Interviewer: How can a nanobody grip a surface where greasy side chains lie among charged ones, and covering a polar group means stripping away its water? Our target is a Nudix hydrolase domain-containing protein from the Patescibacteria group.

The target sequence: MSKFQKIESIGIVLLNAQNKVLVVFKKMTRVWEYPQGTREVNEDPLETLKREVAEETNIKNFRLVKDFCKKTYYRFSRDKELFDKTVTYFLGMTNEEVKLSEEHEQYRWCSFEEANRLFRHENHKKVLEAVVKRLGQPLIYLD

The starting nanobody: DVQLQASGGGSVQAGGSLRLSCVASQNIDDLVYMGWYRQVPGSQRERVALIFNGQIFYAGSVEGRFTISRDNAKNSIYLQMNNLKPEDSAVYYCRAYLREAYWGQGTQVTVSS

Modelled complex:
């Protein structure tokens, strides 16, 4: 019997037409991160991505890049409970403007260098590194 | 339009195994996702297993017992269902997404105790 409660979340590295990365500042934890969220009951991963992106940023349309996925893992404690969290990151493109949710107080479209400096967590930097490597090849979109 | 044909249902005793197949009318590499859902009469369809952008997602109730796989040459996905329980009895549907969702006709799985 595991003492860690499992959390599975889906996140997205969103780029705009200038290849800037969307990062959001979360009020609760006071860290910069990619948009991400936990799946709701009976959601497929695409539904979760669309819902979380729309809820956090008001972006409703984006295109997913084929053949990119980066999983990250970390453990944390909250209120004396232990959690084992997995976040699966996808890569997408959008031309829409951002309007933040109440959970975030700031957002930025960052160069990859700026995003790397803003991220505190090594996992976010590893995801960024994977994106940079993927962009070295021609982009093919799922739709 | 994407057309989907599911097959492989049947009746088995608890602890048994079944393998479902779903054939798509086009190259499954071009689909955003493809997977399996199931429905008990009077309930909404629930996700069982899904392949999305090369990643596999399972419902918690089937993880470790069911395995989704694909054969791109046959434009097919499969669901290997092991250690079946009466609670797995349902009509199983194949689903695919391109610009909208498409459903195959169901195949009945019945697990008796």
């Amino acid at each position: 019997m595991s003492k860690f409660q499992k959390i599975e979340s889906i996140g997205i590295v969103l780029l705009n037409a200038q290849n800037k990365v969307l990062v959001v500042f979360k009020k609760m934890t006071r860290v910069w991160e990619y948009p991400q969220g936990t799946r709701e009951v009976n959601e497929d991963p695409l539904e979760t991505l669309k819902r979380e992106v729309a809820e956090e940023t008001n972006i409703k349309n984006f295109r997913l890049v084929k053949d990119f996925c980066k999983k990250t893992y970390y453990r944390f404690s909250r209120d004396k409970e232990l959690f084992d969290k997995t976040v699966t990151y996808f890569l997408g493109m959008t031309n829409e403007e951002v309007k933040l949710s109440e959970e975030h107080e700031q957002y930025r479209w960052c160069s990859f260098e700026e995003a790397n400096r803003l991220f505190r967590h090594e996992n976010h930097k590893k995801v960024l590194e994977a994106v940079v490597k993927r962009l070295g090849q021609p982009l093919i979109y799922l739709d | 339009d994407v057309q989907l044909q599911a097959s492989g249902g049947g009746s088995v005793q608890a602890g048994g195994s079944l393998r479902l197949s779903c054939v798509a009318s086009q190259n499954i590499d071009d689909l955003v996702y493809m997977g399996w859902y199931r429905q008990v009469p009077g309930s909404q369809r629930e996700r069982v297993a899904l392949i999305f952008n090369g990643q596999i997602f399972y419902a918690g109730s089937v993880e470790g017992r069911f395995t989704i796989s694909r054969d791109n040459a046959k434009n097919s996905i499969y669901l290997q269902m092991n250690n079946l329980k009466p609670e797995d009895s349902a009509v199983y549907y194949c689903r695919a997404y391109l610009r909208e969702a498409y459903w195959g006709q169901g195949t009945q799985v019945t697990v008796s105790s």

Designer: It needs to fit the greasy parts while giving buried polar groups new partners. All structures and binding outcomes here are computational estimates, not measurements. Each step makes one replacement in the template, the best binder so far. Numbering runs sequentially along each chain, without an antibody scheme.

Interviewer: What does phenylalanine 52 to leucine do, in the binder's CDR2 loop?

Designer: It ranks lower, so the start remains the template. Neither version is placed reliably on the target, leaving no contacts to explain why.

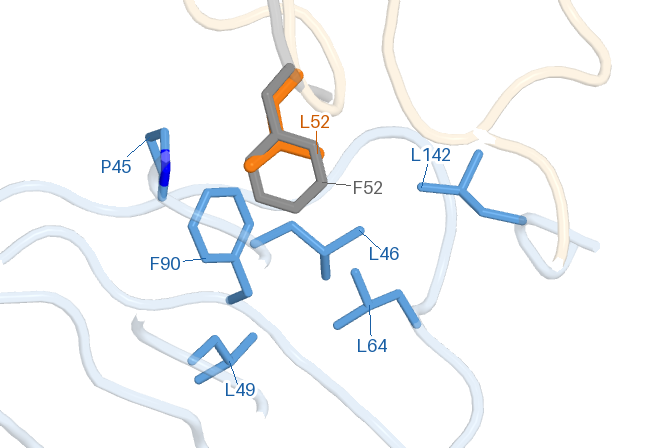
Phenylalanine 52 to leucine, with the old side chain gray, the new one orange, and target residues including Pro45, Leu46 and Phe90 blue. The close-ups each come from a single predicted structure, whose polar contacts are dashed; the text goes by what most predictions agree on, which may be fewer bonds.

Interviewer: And phenylalanine 52 to isoleucine?

Designer: That also ranks lower and is dropped. The binder's placement is still too uncertain to interpret.

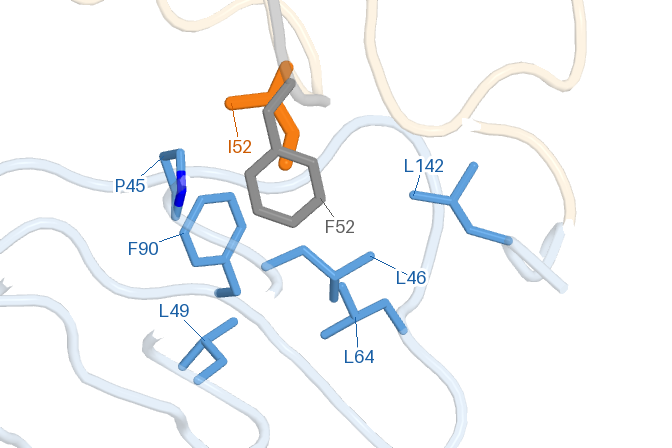
Phenylalanine 52 to isoleucine, with target Pro45, Leu46 and Phe90.

Interviewer: What about leucine 98 to arginine, in CDR3?

Designer: It ranks higher and becomes the template. The model now settles on a placement, with the arginine just grazing target Asp143. Opposite charges may help, but so faint a contact explains little.

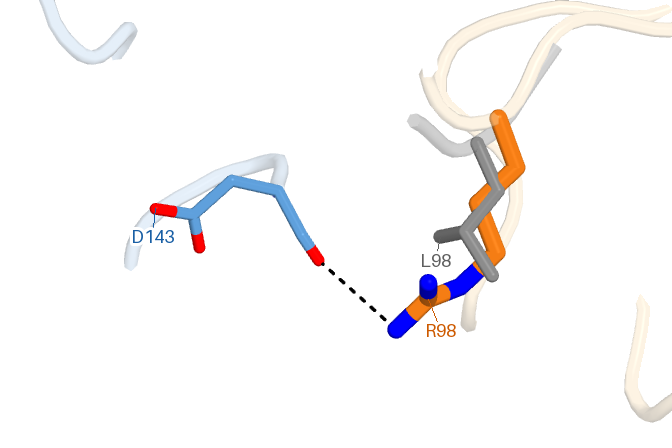
Leucine 98 to arginine, with target Asp143.

Interviewer: How does tyrosine 33 to glutamate fare, in CDR1?

Designer: This ranks higher and is kept. Tyrosine hydrogen-bonds to target Asp44. Glutamate still rests against that residue, despite their like charges, and bonds to the backbone of target Leu46. Binder Asp29 also gains a salt bridge to target Lys66, and binder Val32 meets Leu46. These gains may outweigh the repulsion.

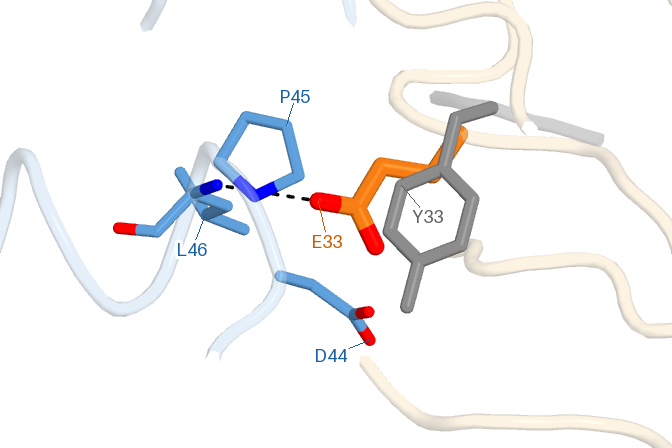
Tyrosine 33 to glutamate, with target Asp44, Pro45 and Leu46.

Interviewer: And phenylalanine 52 to leucine on this template?

Designer: It ranks about level, so phenylalanine stays. Leucine keeps contact with target Pro45, Leu46 and Phe90 but loses Leu49 and Leu64. Gains elsewhere, including a hydrogen bond from binder Tyr97 to target Lys50, may offset the losses.

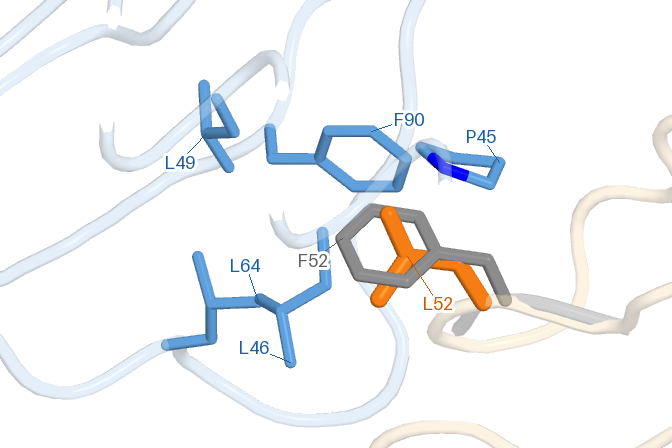
Phenylalanine 52 to leucine, with target Pro45, Leu46, Leu49, Leu64 and Phe90.

Interviewer: Next door, what of asparagine 53 to proline?

Designer: The design ranks far lower, and asparagine stays. It hydrogen-bonds to the target backbone at Val65 and Asp67 and lies against Phe90 and Leu142. With proline, no dependable placement emerges. Proline cannot donate hydrogen bonds and constrains the loop, and either could be responsible.

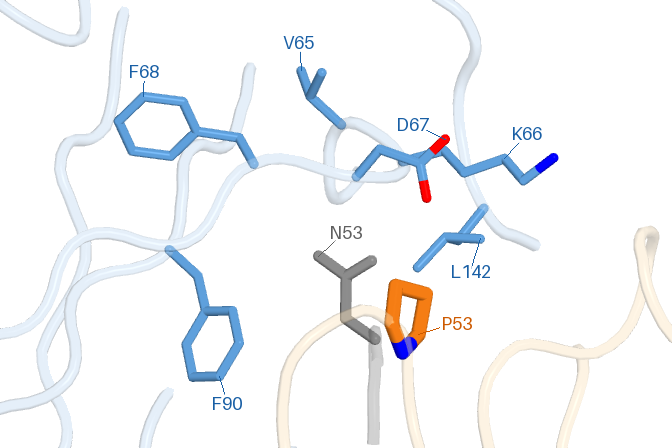
Asparagine 53 to proline, overlaid on the template's pose, with target Val65, Asp67 and Phe90.

Interviewer: What happens with aspartate 29 to tyrosine, in CDR1?

Designer: It ranks lower and is set aside. The ring touches target Lys66, but the salt bridge is gone, suggesting that charge matters more here than bulk.

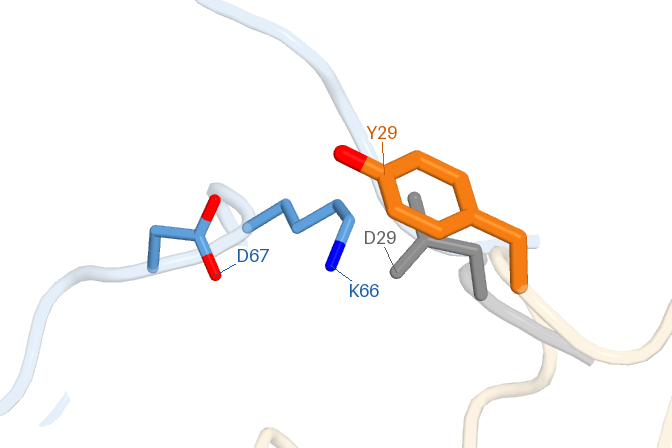
Aspartate 29 to tyrosine, with target Lys66 and Asp67.

Interviewer: And phenylalanine 52 to tryptophan?

Designer: That ranks far lower, leaving the template unchanged. Phenylalanine nestles among target Pro45, Leu46, Leu49, Leu64 and Phe90, whereas the tryptophan version cannot be placed with confidence. The double ring may be too large for this hydrophobic patch.

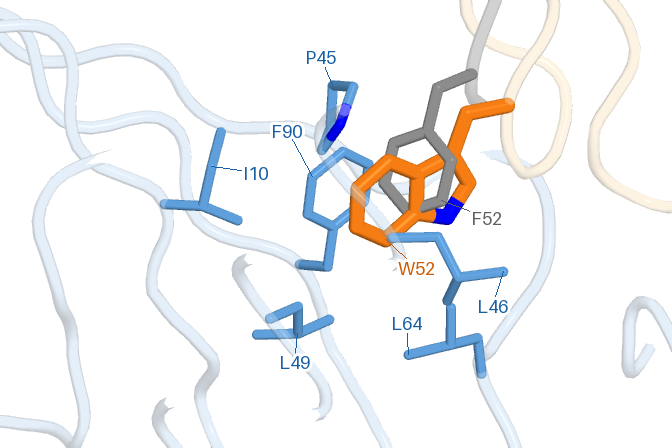
Phenylalanine 52 to tryptophan, with target Pro45, Leu46, Leu64 and Phe90.

Interviewer: Further along CDR2, how about phenylalanine 57 to leucine?

Designer: It ranks far lower and is discarded. The ring spans target Ile10, Arg39 and Pro45, while leucine reaches only Pro45. This position seems to need the broader surface.

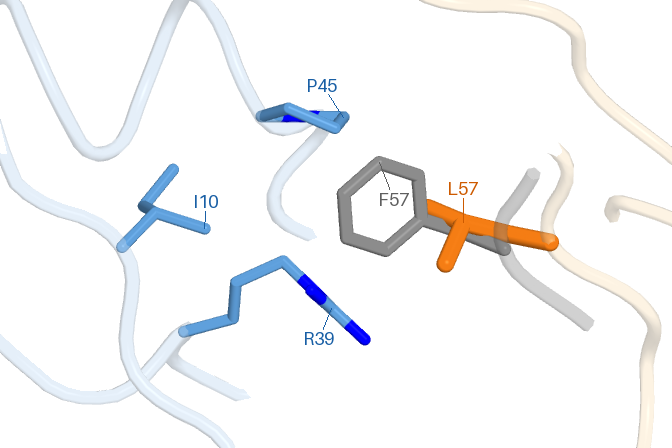
Phenylalanine 57 to leucine, with target Ile10, Arg39 and Pro45.

Interviewer: What does glutamine 55 to alanine do in that loop?

Designer: This step ranks higher, giving a new template. Alanine keeps the packing against target Cys69 and Phe90 but gives up a hydrogen bond to target Lys71. The backbone of binder Ile56 now bonds to that lysine, and binder Asn53 to the backbone of target Phe68. A smaller side chain may let the loop seat better.

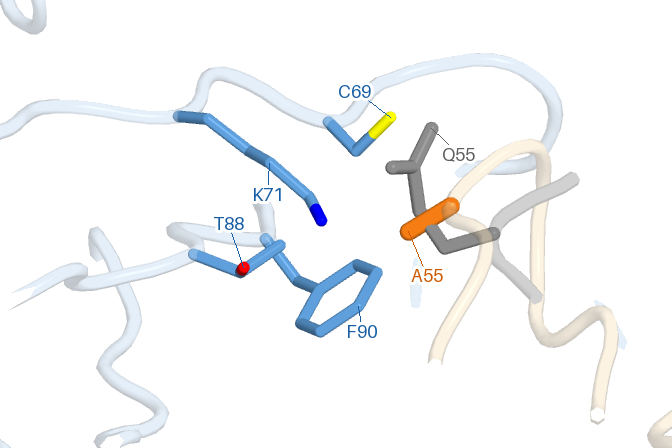
Glutamine 55 to alanine, with target Cys69, Lys71 and Phe90.

Interviewer: And tyrosine 97 to aspartate, in CDR3?

Designer: Aspartate ranks lower, so tyrosine remains. The ring leans on target Leu46, while aspartate finds no lasting partner, probably being too short and polar. The salt bridge between binder Asp29 and target Lys66 also disappears.

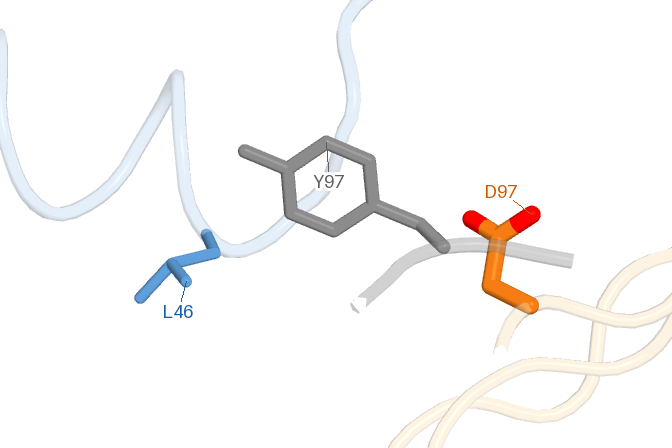
Tyrosine 97 to aspartate, with target Leu46.

Interviewer: How does phenylalanine 52 to leucine fare on the current template?

Designer: It ranks far higher and is carried forward. Leucine holds target Pro45, Leu46 and Phe90 while releasing Leu64. Binder Val32 and Glu33 gain packing against target Leu46, and binder Arg47 against target Asn42. Only alanine 55 distinguishes this template from the one where leucine ranks level, so the benefit depends on that neighbour. Perhaps the two smaller side chains together allow a closer fit.

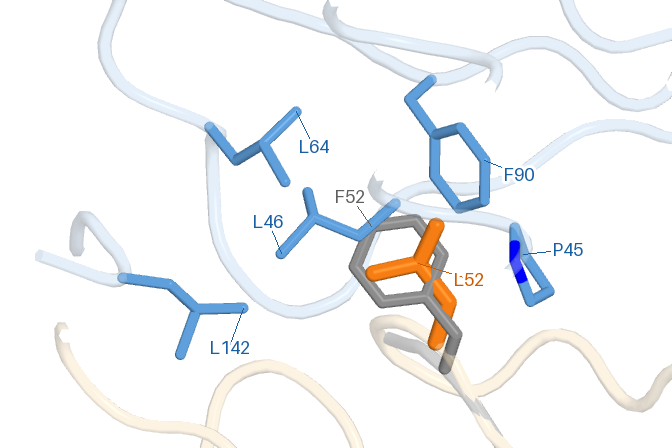
Phenylalanine 52 to leucine, with target Pro45, Leu46, Leu64 and Phe90.

Interviewer: What about arginine 95 to phenylalanine, in CDR3?

Designer: The result ranks far lower, and arginine is retained. Its salt bridge to target Asp44 gives way to a glancing touch, and binder Arg47 loses hold of target Asn42. An uncharged ring is presumably a poor partner for the carboxylate.

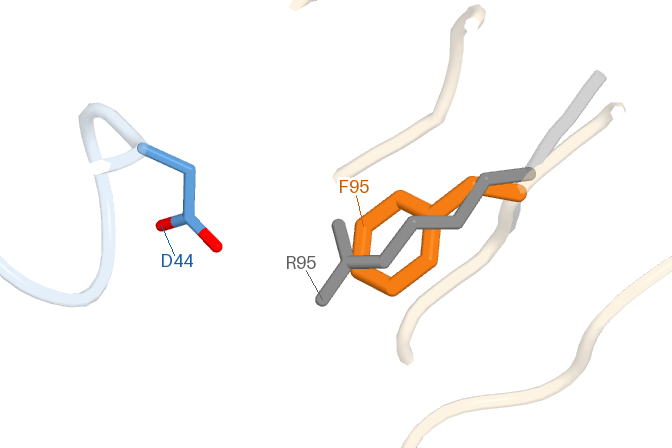
Arginine 95 to phenylalanine, with target Asp44.

Interviewer: And leucine 52 to tyrosine?

Designer: Tyrosine ranks far lower, so leucine stays. The ring keeps target Pro45 and Phe90 but trades Leu46 for Leu64. Binder Asp29 loses its salt bridge and binder Glu33 its hydrogen bond, as though the added bulk displaces CDR1.

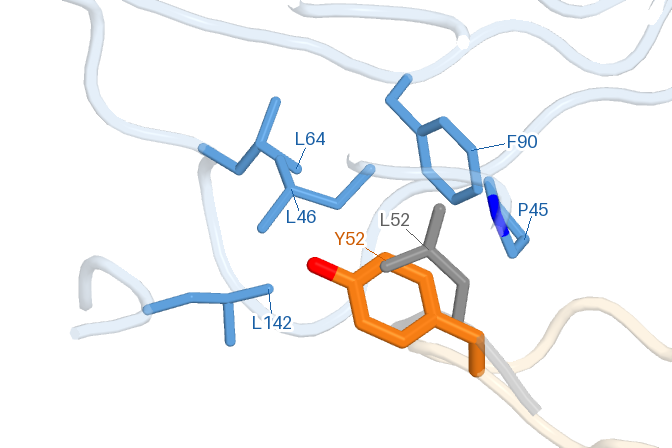
Leucine 52 to tyrosine, with target Pro45, Leu46, Leu64 and Phe90.

Interviewer: What comes of glutamate 33 to phenylalanine?

Designer: It ranks far lower and is not adopted. The ring covers target Asp44 and Leu46 without charge repulsion, but cannot bond to the Leu46 backbone. In the binder's framework, Tyr37 loses its hydrogen bond to target Asp44, and Arg47 trades target Asn42 for Glu8 and Arg39. The lost bonds apparently outweigh the gains.

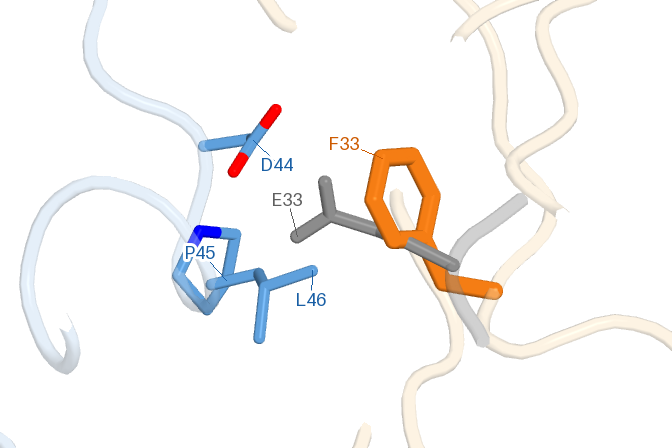
Glutamate 33 to phenylalanine, with target Asp44, Pro45 and Leu46.

Interviewer: And glycine 54 to tyrosine, in CDR2?

Designer: That ranks far lower, so the template stands. Glycine only brushes target Cys69, yet with tyrosine the binder's placement becomes uncertain. The loop may need glycine's small size or backbone freedom.

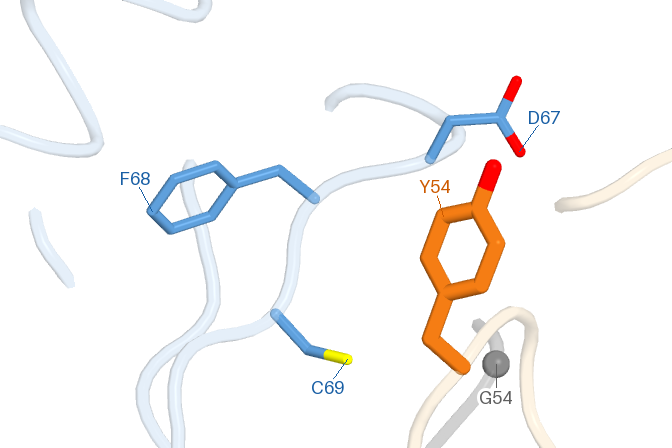
Glycine 54 to tyrosine, overlaid on the template's pose, with target Asp67, Phe68 and Cys69.

Interviewer: Which design is best overall?

Designer: The one carrying Glu33, Leu52, Ala55 and Arg98. It ranks far higher than the start, with a confidently predicted interface.

Its sequence: DVQLQASGGGSVQAGGSLRLSCVASQNIDDLVEMGWYRQVPGSQRERVALILNGAIFYAGSVEGRFTISRDNAKNSIYLQMNNLKPEDSAVYYCRAYRREAYWGQGTQVTVSS

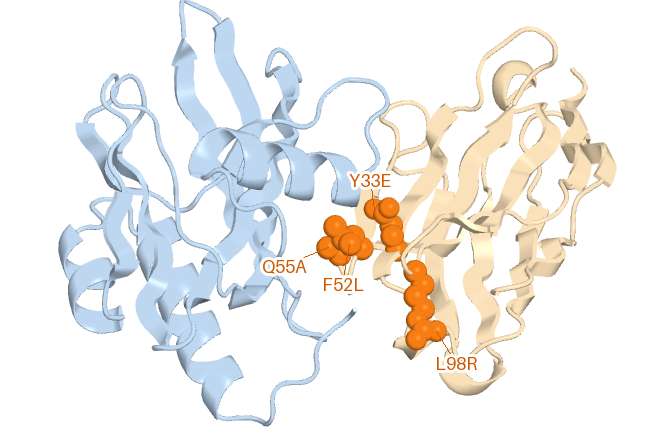
The whole final complex, with the target pale blue, the binder pale orange, and side chains that differ from the start as orange spheres.

Interviewer: So what does this target want from a binder?

Designer: The predictions favor a CDR2 fitted to the hydrophobic surface around target Pro45 and Phe90. On the binder, that means leucine at 52 paired with alanine at 55, a broad ring at 57, glycine at 54, and Asn53 bonding to the target backbone.

Around that core, they favor binder Arg47, Arg95 and Tyr37 as polar partners for target Asp44, and binder Asp29 opposite target Lys66. Target Leu46 takes a backbone hydrogen bond from binder Glu33 and packing from binder Tyr97. The predictions disfavor tyrosine or tryptophan at binder position 52, proline at 53, bulk at 54, shrinking the rings at 57 or 97, and exchanging salt bridges or hydrogen bonds for aromatic contact alone.